# Edits to a minibinder against a Streptomyces I36 peptidase inhibitor

The target was a Streptomyces protein of peptidase inhibitor family I36.

Target sequence: MKFTKSTKPGKPGTGKARLRPLAAALLTLSATAALTATGAGTAAADVNQCPPGEFCLWEHSSFTGRFAYSSEPQANVGDHMNDRLTSYWNRTNNWISLYDDSNFSGCLISISPGSRISAIPSWANDLTTSFRPGNFCRWTG

Starting binder sequence: DKEINAAVKVAIKEMFALLEDEDEVDLDAAYYDNLDAMKEKFRAAFGGEPSKTRRAMKLLLKLFRRTMEKFEKSGEKDREKFEEAMLAQ

Predicted starting complex, target first:
Amino acid sequence: MKFTKSTKPGKPGTGKARLRPLAAALLTLSATAALTATGAGTAAADVNQCPPGEFCLWEHSSFTGRFAYSSEPQANVGDHMNDRLTSYWNRTNNWISLYDDSNFSGCLISISPGSRISAIPSWANDLTTSFRPGNFCRWTG
Amino acid sequence: DKEINAAVKVAIKEMFALLEDEDEVDLDAAYYDNLDAMKEKFRAAFGGEPSKTRRAMKLLLKLFRRTMEKFEKSGEKDREKFEEAMLAQ
Repeated sequence: MKFTKSTKPGKPGTGKARLRPLAAALLTLSATAALTATGAGTAAADVNQCPPGEFCLWEHSSFTGRFAYSSEPQANVGDHMNDRLTSYWNRTNNWISLYDDSNFSGCLISISPGSRISAIPSWANDLTTSFRPGNFCRWTG
Repeated sequence: DKEINAAVKVAIKEMFALLEDEDEVDLDAAYYDNLDAMKEKFRAAFGGEPSKTRRAMKLLLKLFRRTMEKFEKSGEKDREKFEEAMLAQ
């Protein structure tokens, strides 16, 4: 969606070189569908702990730290994982959208099926509070 | 928190100032392209304190999303009105 300057008269400027912004450079068991978490404080990397068919999320980069998984909407990922997601593996057949607030509010990134990443973009890091199947976010991973 | 609100307002103003030379901008794209820089500004402003940085980022993301939803519904495309709407929340 394109936005234009206000109709205010522009100052006669120096016409100095413009700074161009660089482009790029970016589940349900409805009742209490609990996020499945394993090993508080577990640090060893083991991407294989992610079961097939699940969306998996880790506290630290490269699939380390706190670990949780679910294939169902999580209206709140809970204190164990809130604001900690750094790496993920989407082993579901669905897109997964991450949100910065509970109840699927504040889209961050939609993650394609099969996608696995050792570190999400910095701006989105440590912000996830909810997630659900669907491709709802403007950023995709 | 007054410190977080102030930092977020400064970041909003600075982003729109960077866009001032553009006659027309895809604001959604420009915003996302600047999020890393804004996060670094929050990190610097808070002395590297991660909790304040996260809260500032969440507030920023919330303000932008809410404002974009309103402007998409109304069809309004005035960039300065968008900035004003973000700052008024």

All structures and binding effects were computed from modelled interfaces, not measured.

## Binder helices 2 and 4

The first mutant carried Glu40→Ala in helix 2 and would probably bind less well than the incumbent, the best design so far and here the starting binder. Neither side chain touched the target steadily, yet the pose shifted. Binder Leu61 left target Trp123 and binder Glu72 lost its salt bridge to target Arg138, while binder Lys62 gained one to target Asp101. The contacts did not explain the shift, and the edit was dropped.

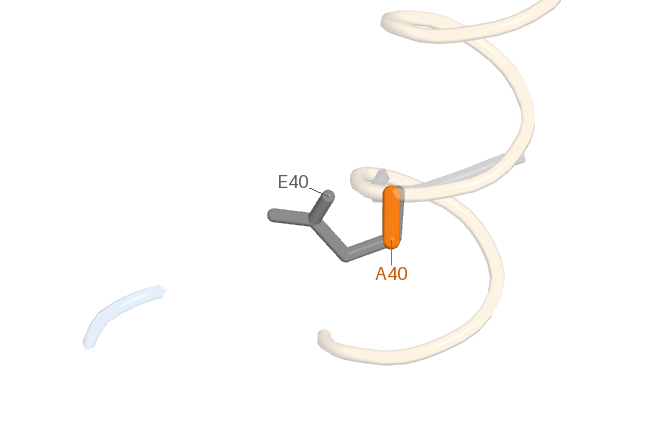
Glu40→Ala, with the old binder laid onto the new pose, the old side chain gray and the new one orange; target residues, blue elsewhere, are too distant to be drawn. The close-ups each come from a single predicted structure, whose polar contacts are dashed; the text goes by what most predictions agree on, which may be fewer bonds.

Next to the incumbent, the Arg79→Phe mutant was predicted to bind worse. In helix 4, the arginine had formed a backbone hydrogen bond with target Thr4 and rested against Thr4 and Lys5. Phenylalanine only grazed target Phe3, suggesting that its rigid ring suited this backbone pairing poorly.

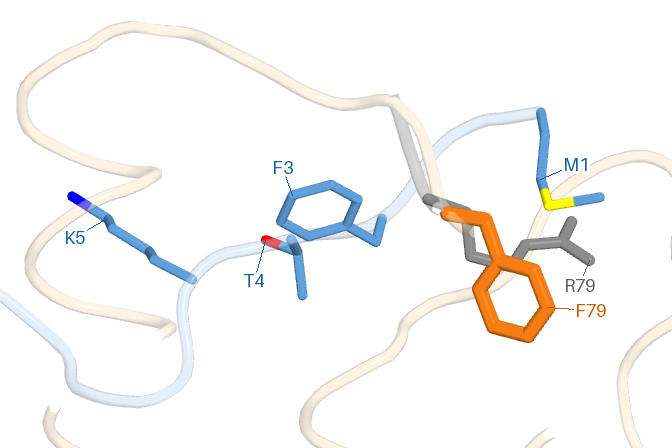
Arg79→Phe with target Met1, Phe3, Thr4 and Lys5.

Predicted affinity for Tyr32→Gln, in helix 2, was greatly improved. Tyrosine had touched target Trp123 and Trp139, whereas glutamine touched only Trp139. That tryptophan gained packing from binder Tyr31 and Leu35 and a backbone hydrogen bond from binder Asp28, which lost its packing against target Arg138. Removing the bulky ring may have let the helix settle around target Trp139. This mutant became the incumbent.

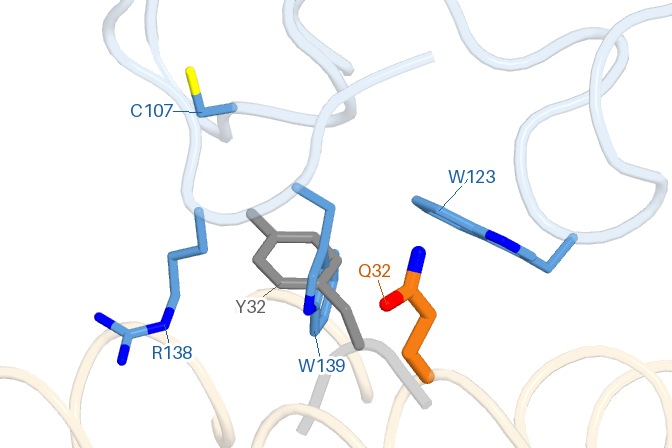
Tyr32→Gln with target Cys107, Trp123, Arg138 and Trp139.

## Around target Phe3 and Arg138

Given Val25→Ile in the loop before helix 2 and Lys39→Leu within that helix, the mutant was expected to fall short of the incumbent. Isoleucine preserved the backbone pairing and packing with target Phe3. Leucine lay against target Ser122 but could not replace the lysine's hydrogen bond to its backbone. That loss was a plausible cause, although neither edit was tried alone.

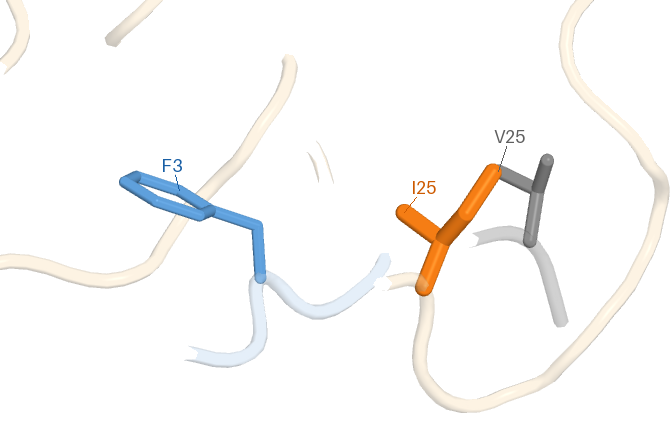
Val25→Ile with target Phe3.

Swapping in Asp28→Ala, in helix 2, was predicted to leave a much weaker binder. Aspartate had formed a salt bridge with target Arg138 and a backbone hydrogen bond to target Trp139. The mutant could not be placed reliably on the target, possibly because alanine offered the arginine no opposite charge.

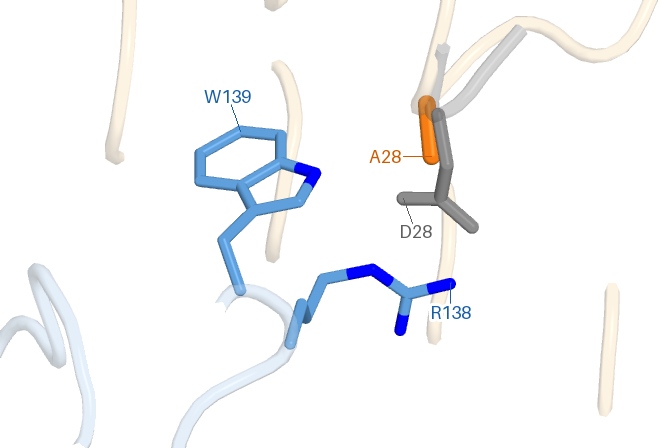
Asp28→Ala laid onto the earlier pose, with target Arg138 and Trp139.

The modelled interface for the loop edit Val25→Glu was far worse than the incumbent's. Valine had paired with the backbone of target Phe3 and packed against that residue, and with glutamate no dependable pose emerged. A carboxylate was probably a poor substitute for a nonpolar group beside the aromatic ring, where isoleucine had kept both contacts.

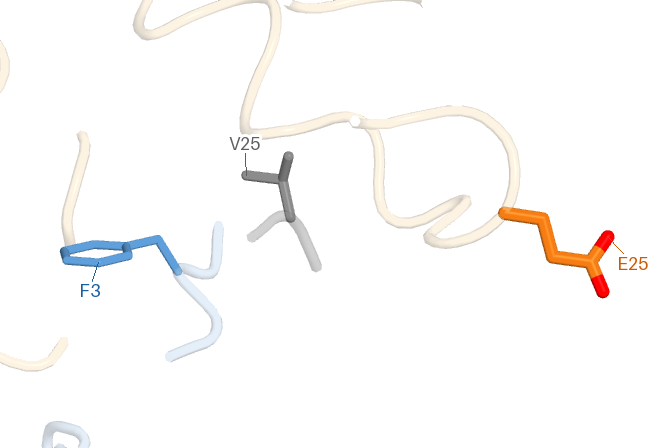
Val25→Glu laid onto the earlier pose, with target Phe3.

## The target's charged side chains

If Lys58→Ala were made in helix 3, binding would be expected to suffer severely. Lysine had formed a salt bridge with target Asp83, donated a hydrogen bond to the backbone of target Asp100, and lain along Asp100 and Leu127. Alanine merely brushed Asp100, and binder Arg54 also lost its packing against target Asp83. This acidic patch appeared to need a long, positively charged partner.

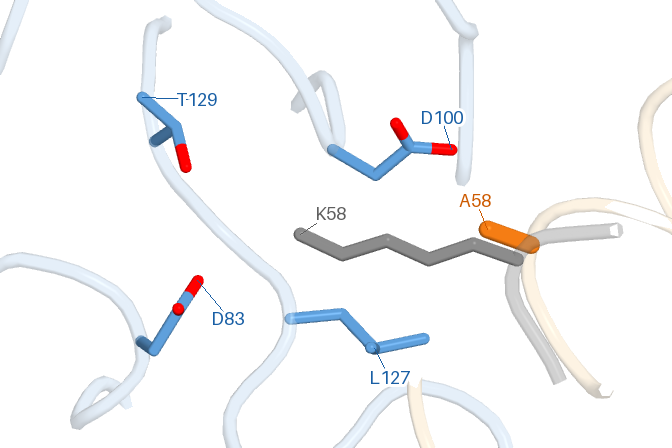
Lys58→Ala with target Asp83, Asp100, Leu127 and Thr129.

Compared with the incumbent, a mutant combining Glu20→Gly in helix 1 with Asp78→Asn in the loop before helix 4 was predicted to bind worse. Glycine lost the backbone hydrogen bond to target Lys5, while asparagine kept the contact with target Ser6. Binder Asp21 gained a salt bridge to target Lys5, but binder Arg79 lost a hydrogen bond to the backbone of target Phe3. Glycine may have loosened helix 1, though the two effects were not separated.

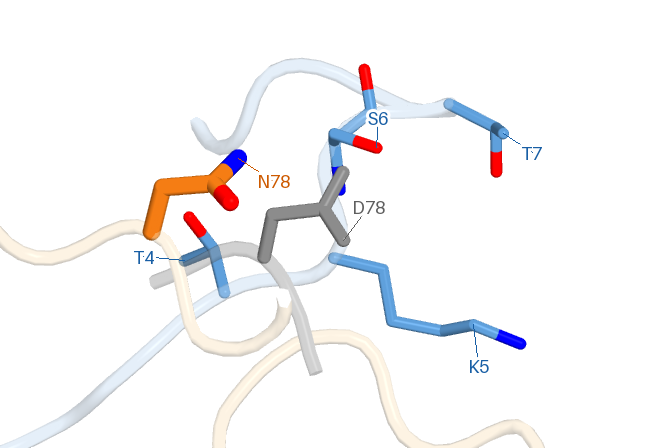
Asp78→Asn with target Thr4, Lys5, Ser6 and Thr7.

Computed affinity for Lys58→Tyr was severely compromised. No credible pose replaced the one in which lysine met target Asp83, Asp100 and Leu127. Together with the alanine result, this suggested that bulk could not substitute for a positive charge on a flexible chain.

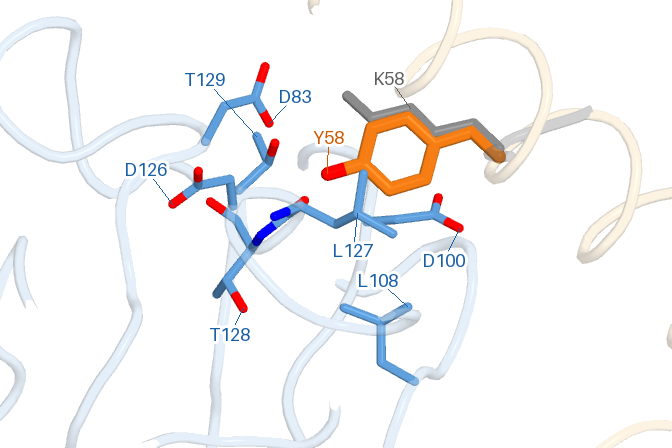
Lys58→Tyr laid onto the earlier pose, with target residues including Asp83, Asp100 and Leu127.

Given Asp28→Glu, the mutant was expected to fall far short of the incumbent. Although the charge that had paired with target Arg138 was conserved, the binder's placement became uncertain. Since alanine had also fared badly, the site beside target Arg138 and Trp139 seemed to require both the charge and the short reach of aspartate.

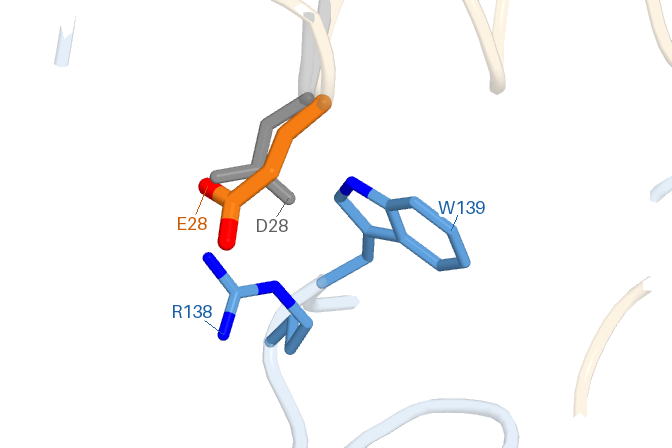
Asp28→Glu laid onto the earlier pose, with target Arg138 and Trp139.

## The target's tryptophans and N-terminal segment

Introducing Leu35→Val in helix 2 and Phe64→Asp in helix 3 was predicted to give a much weaker binder. Leucine had touched target Trp123 and Trp139, and phenylalanine had touched Trp139. The mutant had no reliable pose. Shortening one nonpolar side chain and replacing another with a charge probably disrupted this hydrophobic surface, but the share of each edit was unknown.

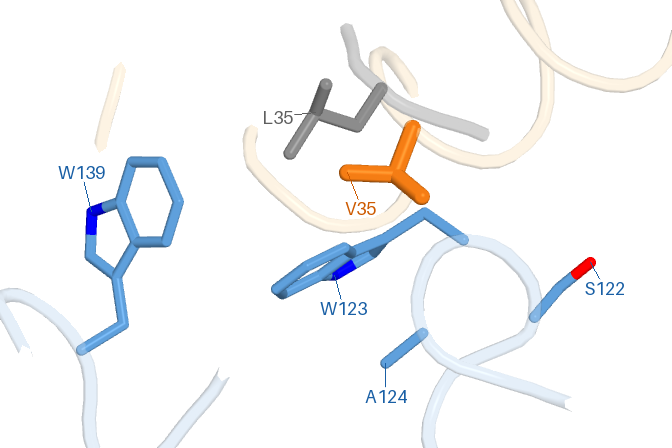
Leu35→Val laid onto the earlier pose, with target Ser122, Trp123, Ala124 and Trp139.

For Glu72→Asn in helix 3, the computed interface was far poorer than the incumbent's. Glutamate had lain against target Met1 and, like binder Asp28, formed a salt bridge with target Arg138. The shorter, neutral asparagine left no trustworthy pose, consistent with that arginine needing both acidic partners.

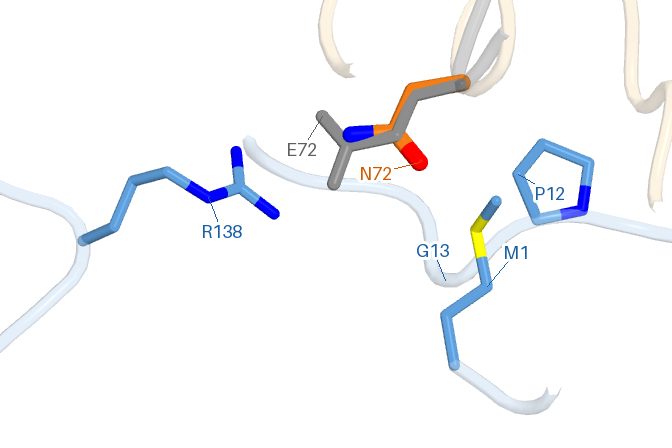
Glu72→Asn laid onto the earlier pose, with target Met1, Pro12, Gly13 and Arg138.

If Glu80→Gln were made in helix 4, predicted binding would be greatly impaired. Glutamate had rested against target Lys5, and the mutant could not be positioned with confidence. Loss of attraction to the lysine was a possible cause, although this modest contact hardly explained so large an effect.

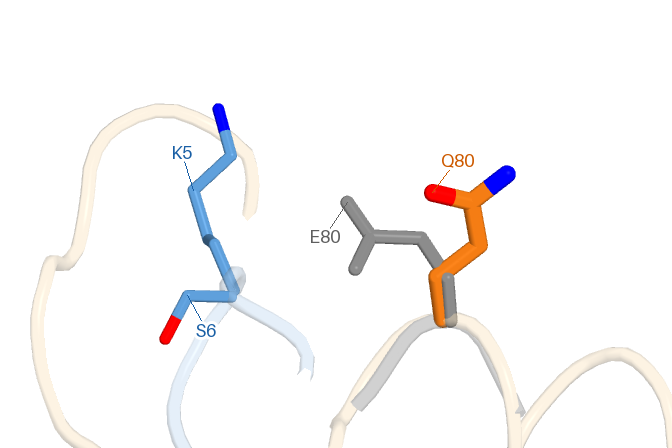
Glu80→Gln laid onto the earlier pose, with target Lys5 and Ser6.

Next to the incumbent, the Met57→Val mutant was modelled as binding worse. This helix 3 position traded contact with target Trp123 for target Leu127. On helix 2, Gln32 reached target Trp123 and Asp28 rearranged its contacts with target Trp139, but Leu35 left Trp139 and Asp36 lost its hydrogen bond to the Trp123 backbone. The short, branched valine probably could not reach the tryptophan as methionine had.

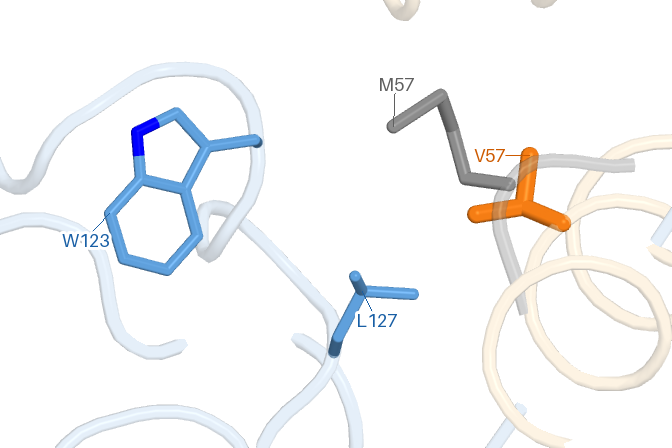
Met57→Val with target Trp123 and Leu127.

Predicted affinity for Asp36→Gln, in helix 2, was sharply reduced. Glutamine kept the hydrogen bond to the backbone of target Trp123 and added contact with target Ser122. Binder Lys39 gained a hydrogen bond to the backbone of target Asn125, while binder Tyr31 left target Trp139. These changes did not readily account for the size of the decline.

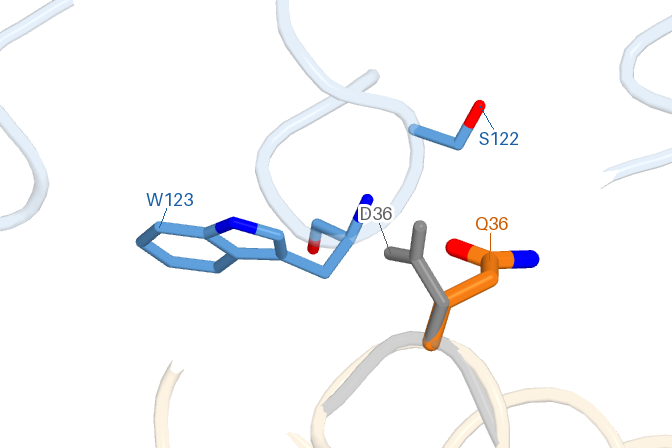
Asp36→Gln, with the old binder laid onto the new pose, beside target Ser122 and Trp123.

Given Arg79→Ile and Glu80→Asp in helix 4, the mutant was expected to roughly equal the incumbent. Isoleucine kept the backbone pairing with target Thr4 and the packing against Thr4 and Lys5, and it touched target Phe3 instead of hydrogen bonding to it. Aspartate formed a salt bridge with target Lys5, while binder Val25 lost its packing against target Phe3. Preserving the backbone pairing and the negative charge may have made this pair tolerable, though the edits could also have offset each other. Neither was carried forward.

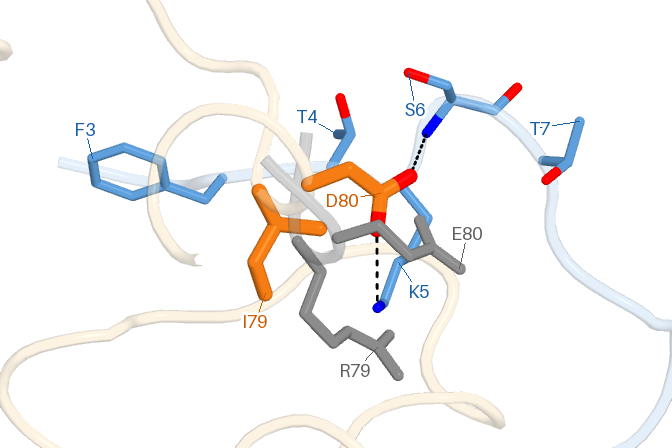
Arg79→Ile and Glu80→Asp with target Phe3, Thr4, Lys5, Ser6 and Thr7.

Swapping in Tyr31→Leu, in helix 2, was predicted to yield a stronger binder. Both side chains lay against target Trp139, and binder Leu35 lost its contact there, so the contacts alone did not explain the gain. A smaller aliphatic group may simply have fitted the indole ring better. The edit joined Gln32 in the new incumbent.

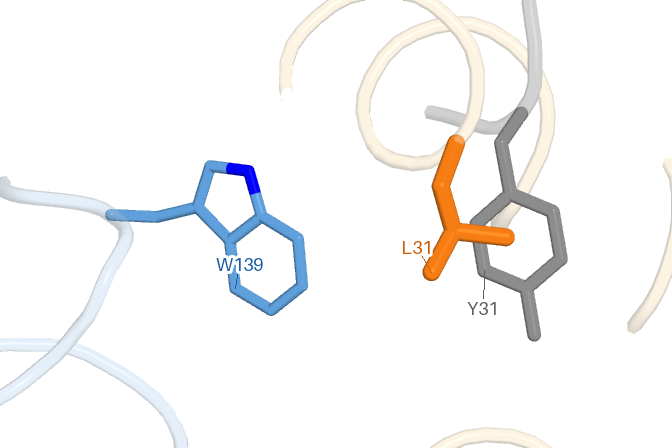
Tyr31→Leu with target Trp139.

The predicted interface for Leu61→Pro was far worse than that of the incumbent. Leucine had reached from helix 3 to both target Trp123 and Trp139, and the mutant had no convincing pose. Proline lacks a backbone amide hydrogen, so it probably distorted the helix as well as removing that packing.

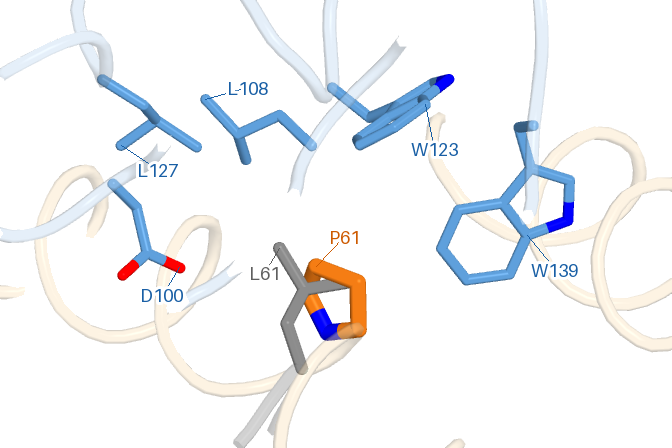
Leu61→Pro laid onto the earlier pose, with target Asp100, Leu108, Trp123, Leu127 and Trp139.

If Gln32→Leu in helix 2 and Lys77→Thr in the loop before helix 4 were made together, binding would be expected to improve. Leucine touched target Trp123 as well as Trp139, and binder Leu35 regained its contact with Trp139. Threonine kept the backbone pairing with target Thr4 but gave up the lysine's contact with target Met1. Leucine may have spanned the tryptophans without tyrosine's bulk, although neither edit was isolated. Both were kept.

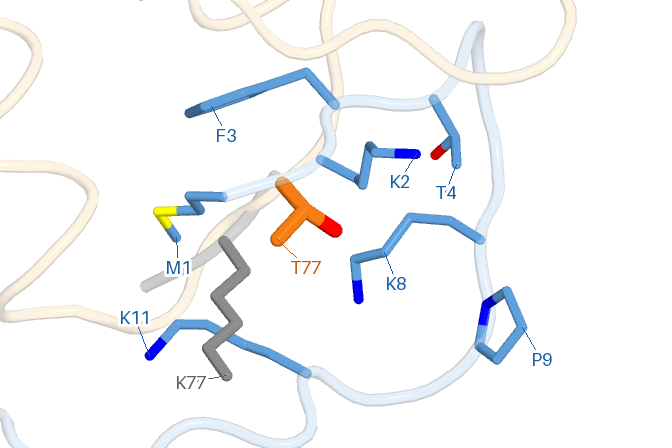
Lys77→Thr with target residues including Met1, Lys2, Phe3 and Thr4.

## The whole interface

The best design carried Tyr31→Leu, Tyr32→Leu (by way of glutamine) and Lys77→Thr, and was predicted to bind far better than the starting binder.

Final binder sequence: DKEINAAVKVAIKEMFALLEDEDEVDLDAALLDNLDAMKEKFRAAFGGEPSKTRRAMKLLLKLFRRTMEKFEKSGETDREKFEEAMLAQ

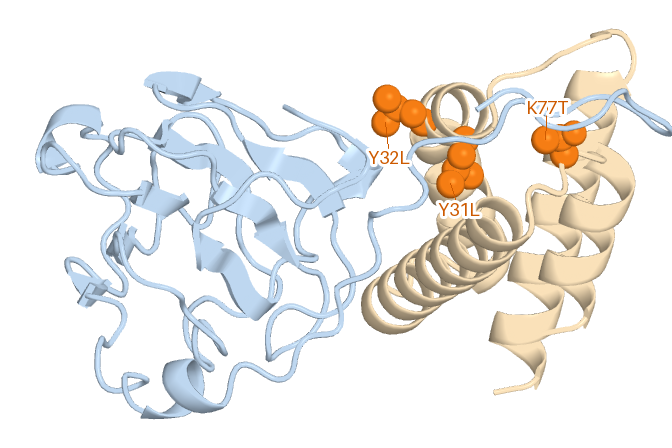
The final complex, with the target pale blue, the binder pale orange and the side chains that differ from the start shown as orange spheres.

Against target Trp123 and Trp139, the predictions favored a largely aliphatic surface: leucines at binder positions 31, 32, 35 and 61, supported by Met57 and Phe64. Every improvement included a change at position 31 or 32, where medium-sized side chains fared better than tyrosine.

Around that surface they favored matched charges, with binder Asp28 and Glu72 facing target Arg138, binder Lys58 and Arg54 facing target Asp83, and an acid at binder position 80 near target Lys5 and Ser6. Binder Asp36 and Lys39 supplied hydrogen bonds to the target backbone at Trp123 and Ser122. The target's N-terminal segment was held by backbone pairing with binder positions 25, 77 and 79, and its Phe3 by nonpolar binder residues including Val25, Met68, Phe71 and Phe82.

The predictions argued against neutralizing binder positions 28, 58, 72 or 80, lengthening Asp28, replacing Asp36 with glutamine or shortening Met57. They also disfavored acids at the nonpolar contacts, proline within helix 3, phenylalanine at position 79 and, despite its lack of steady target contact, alanine at position 40.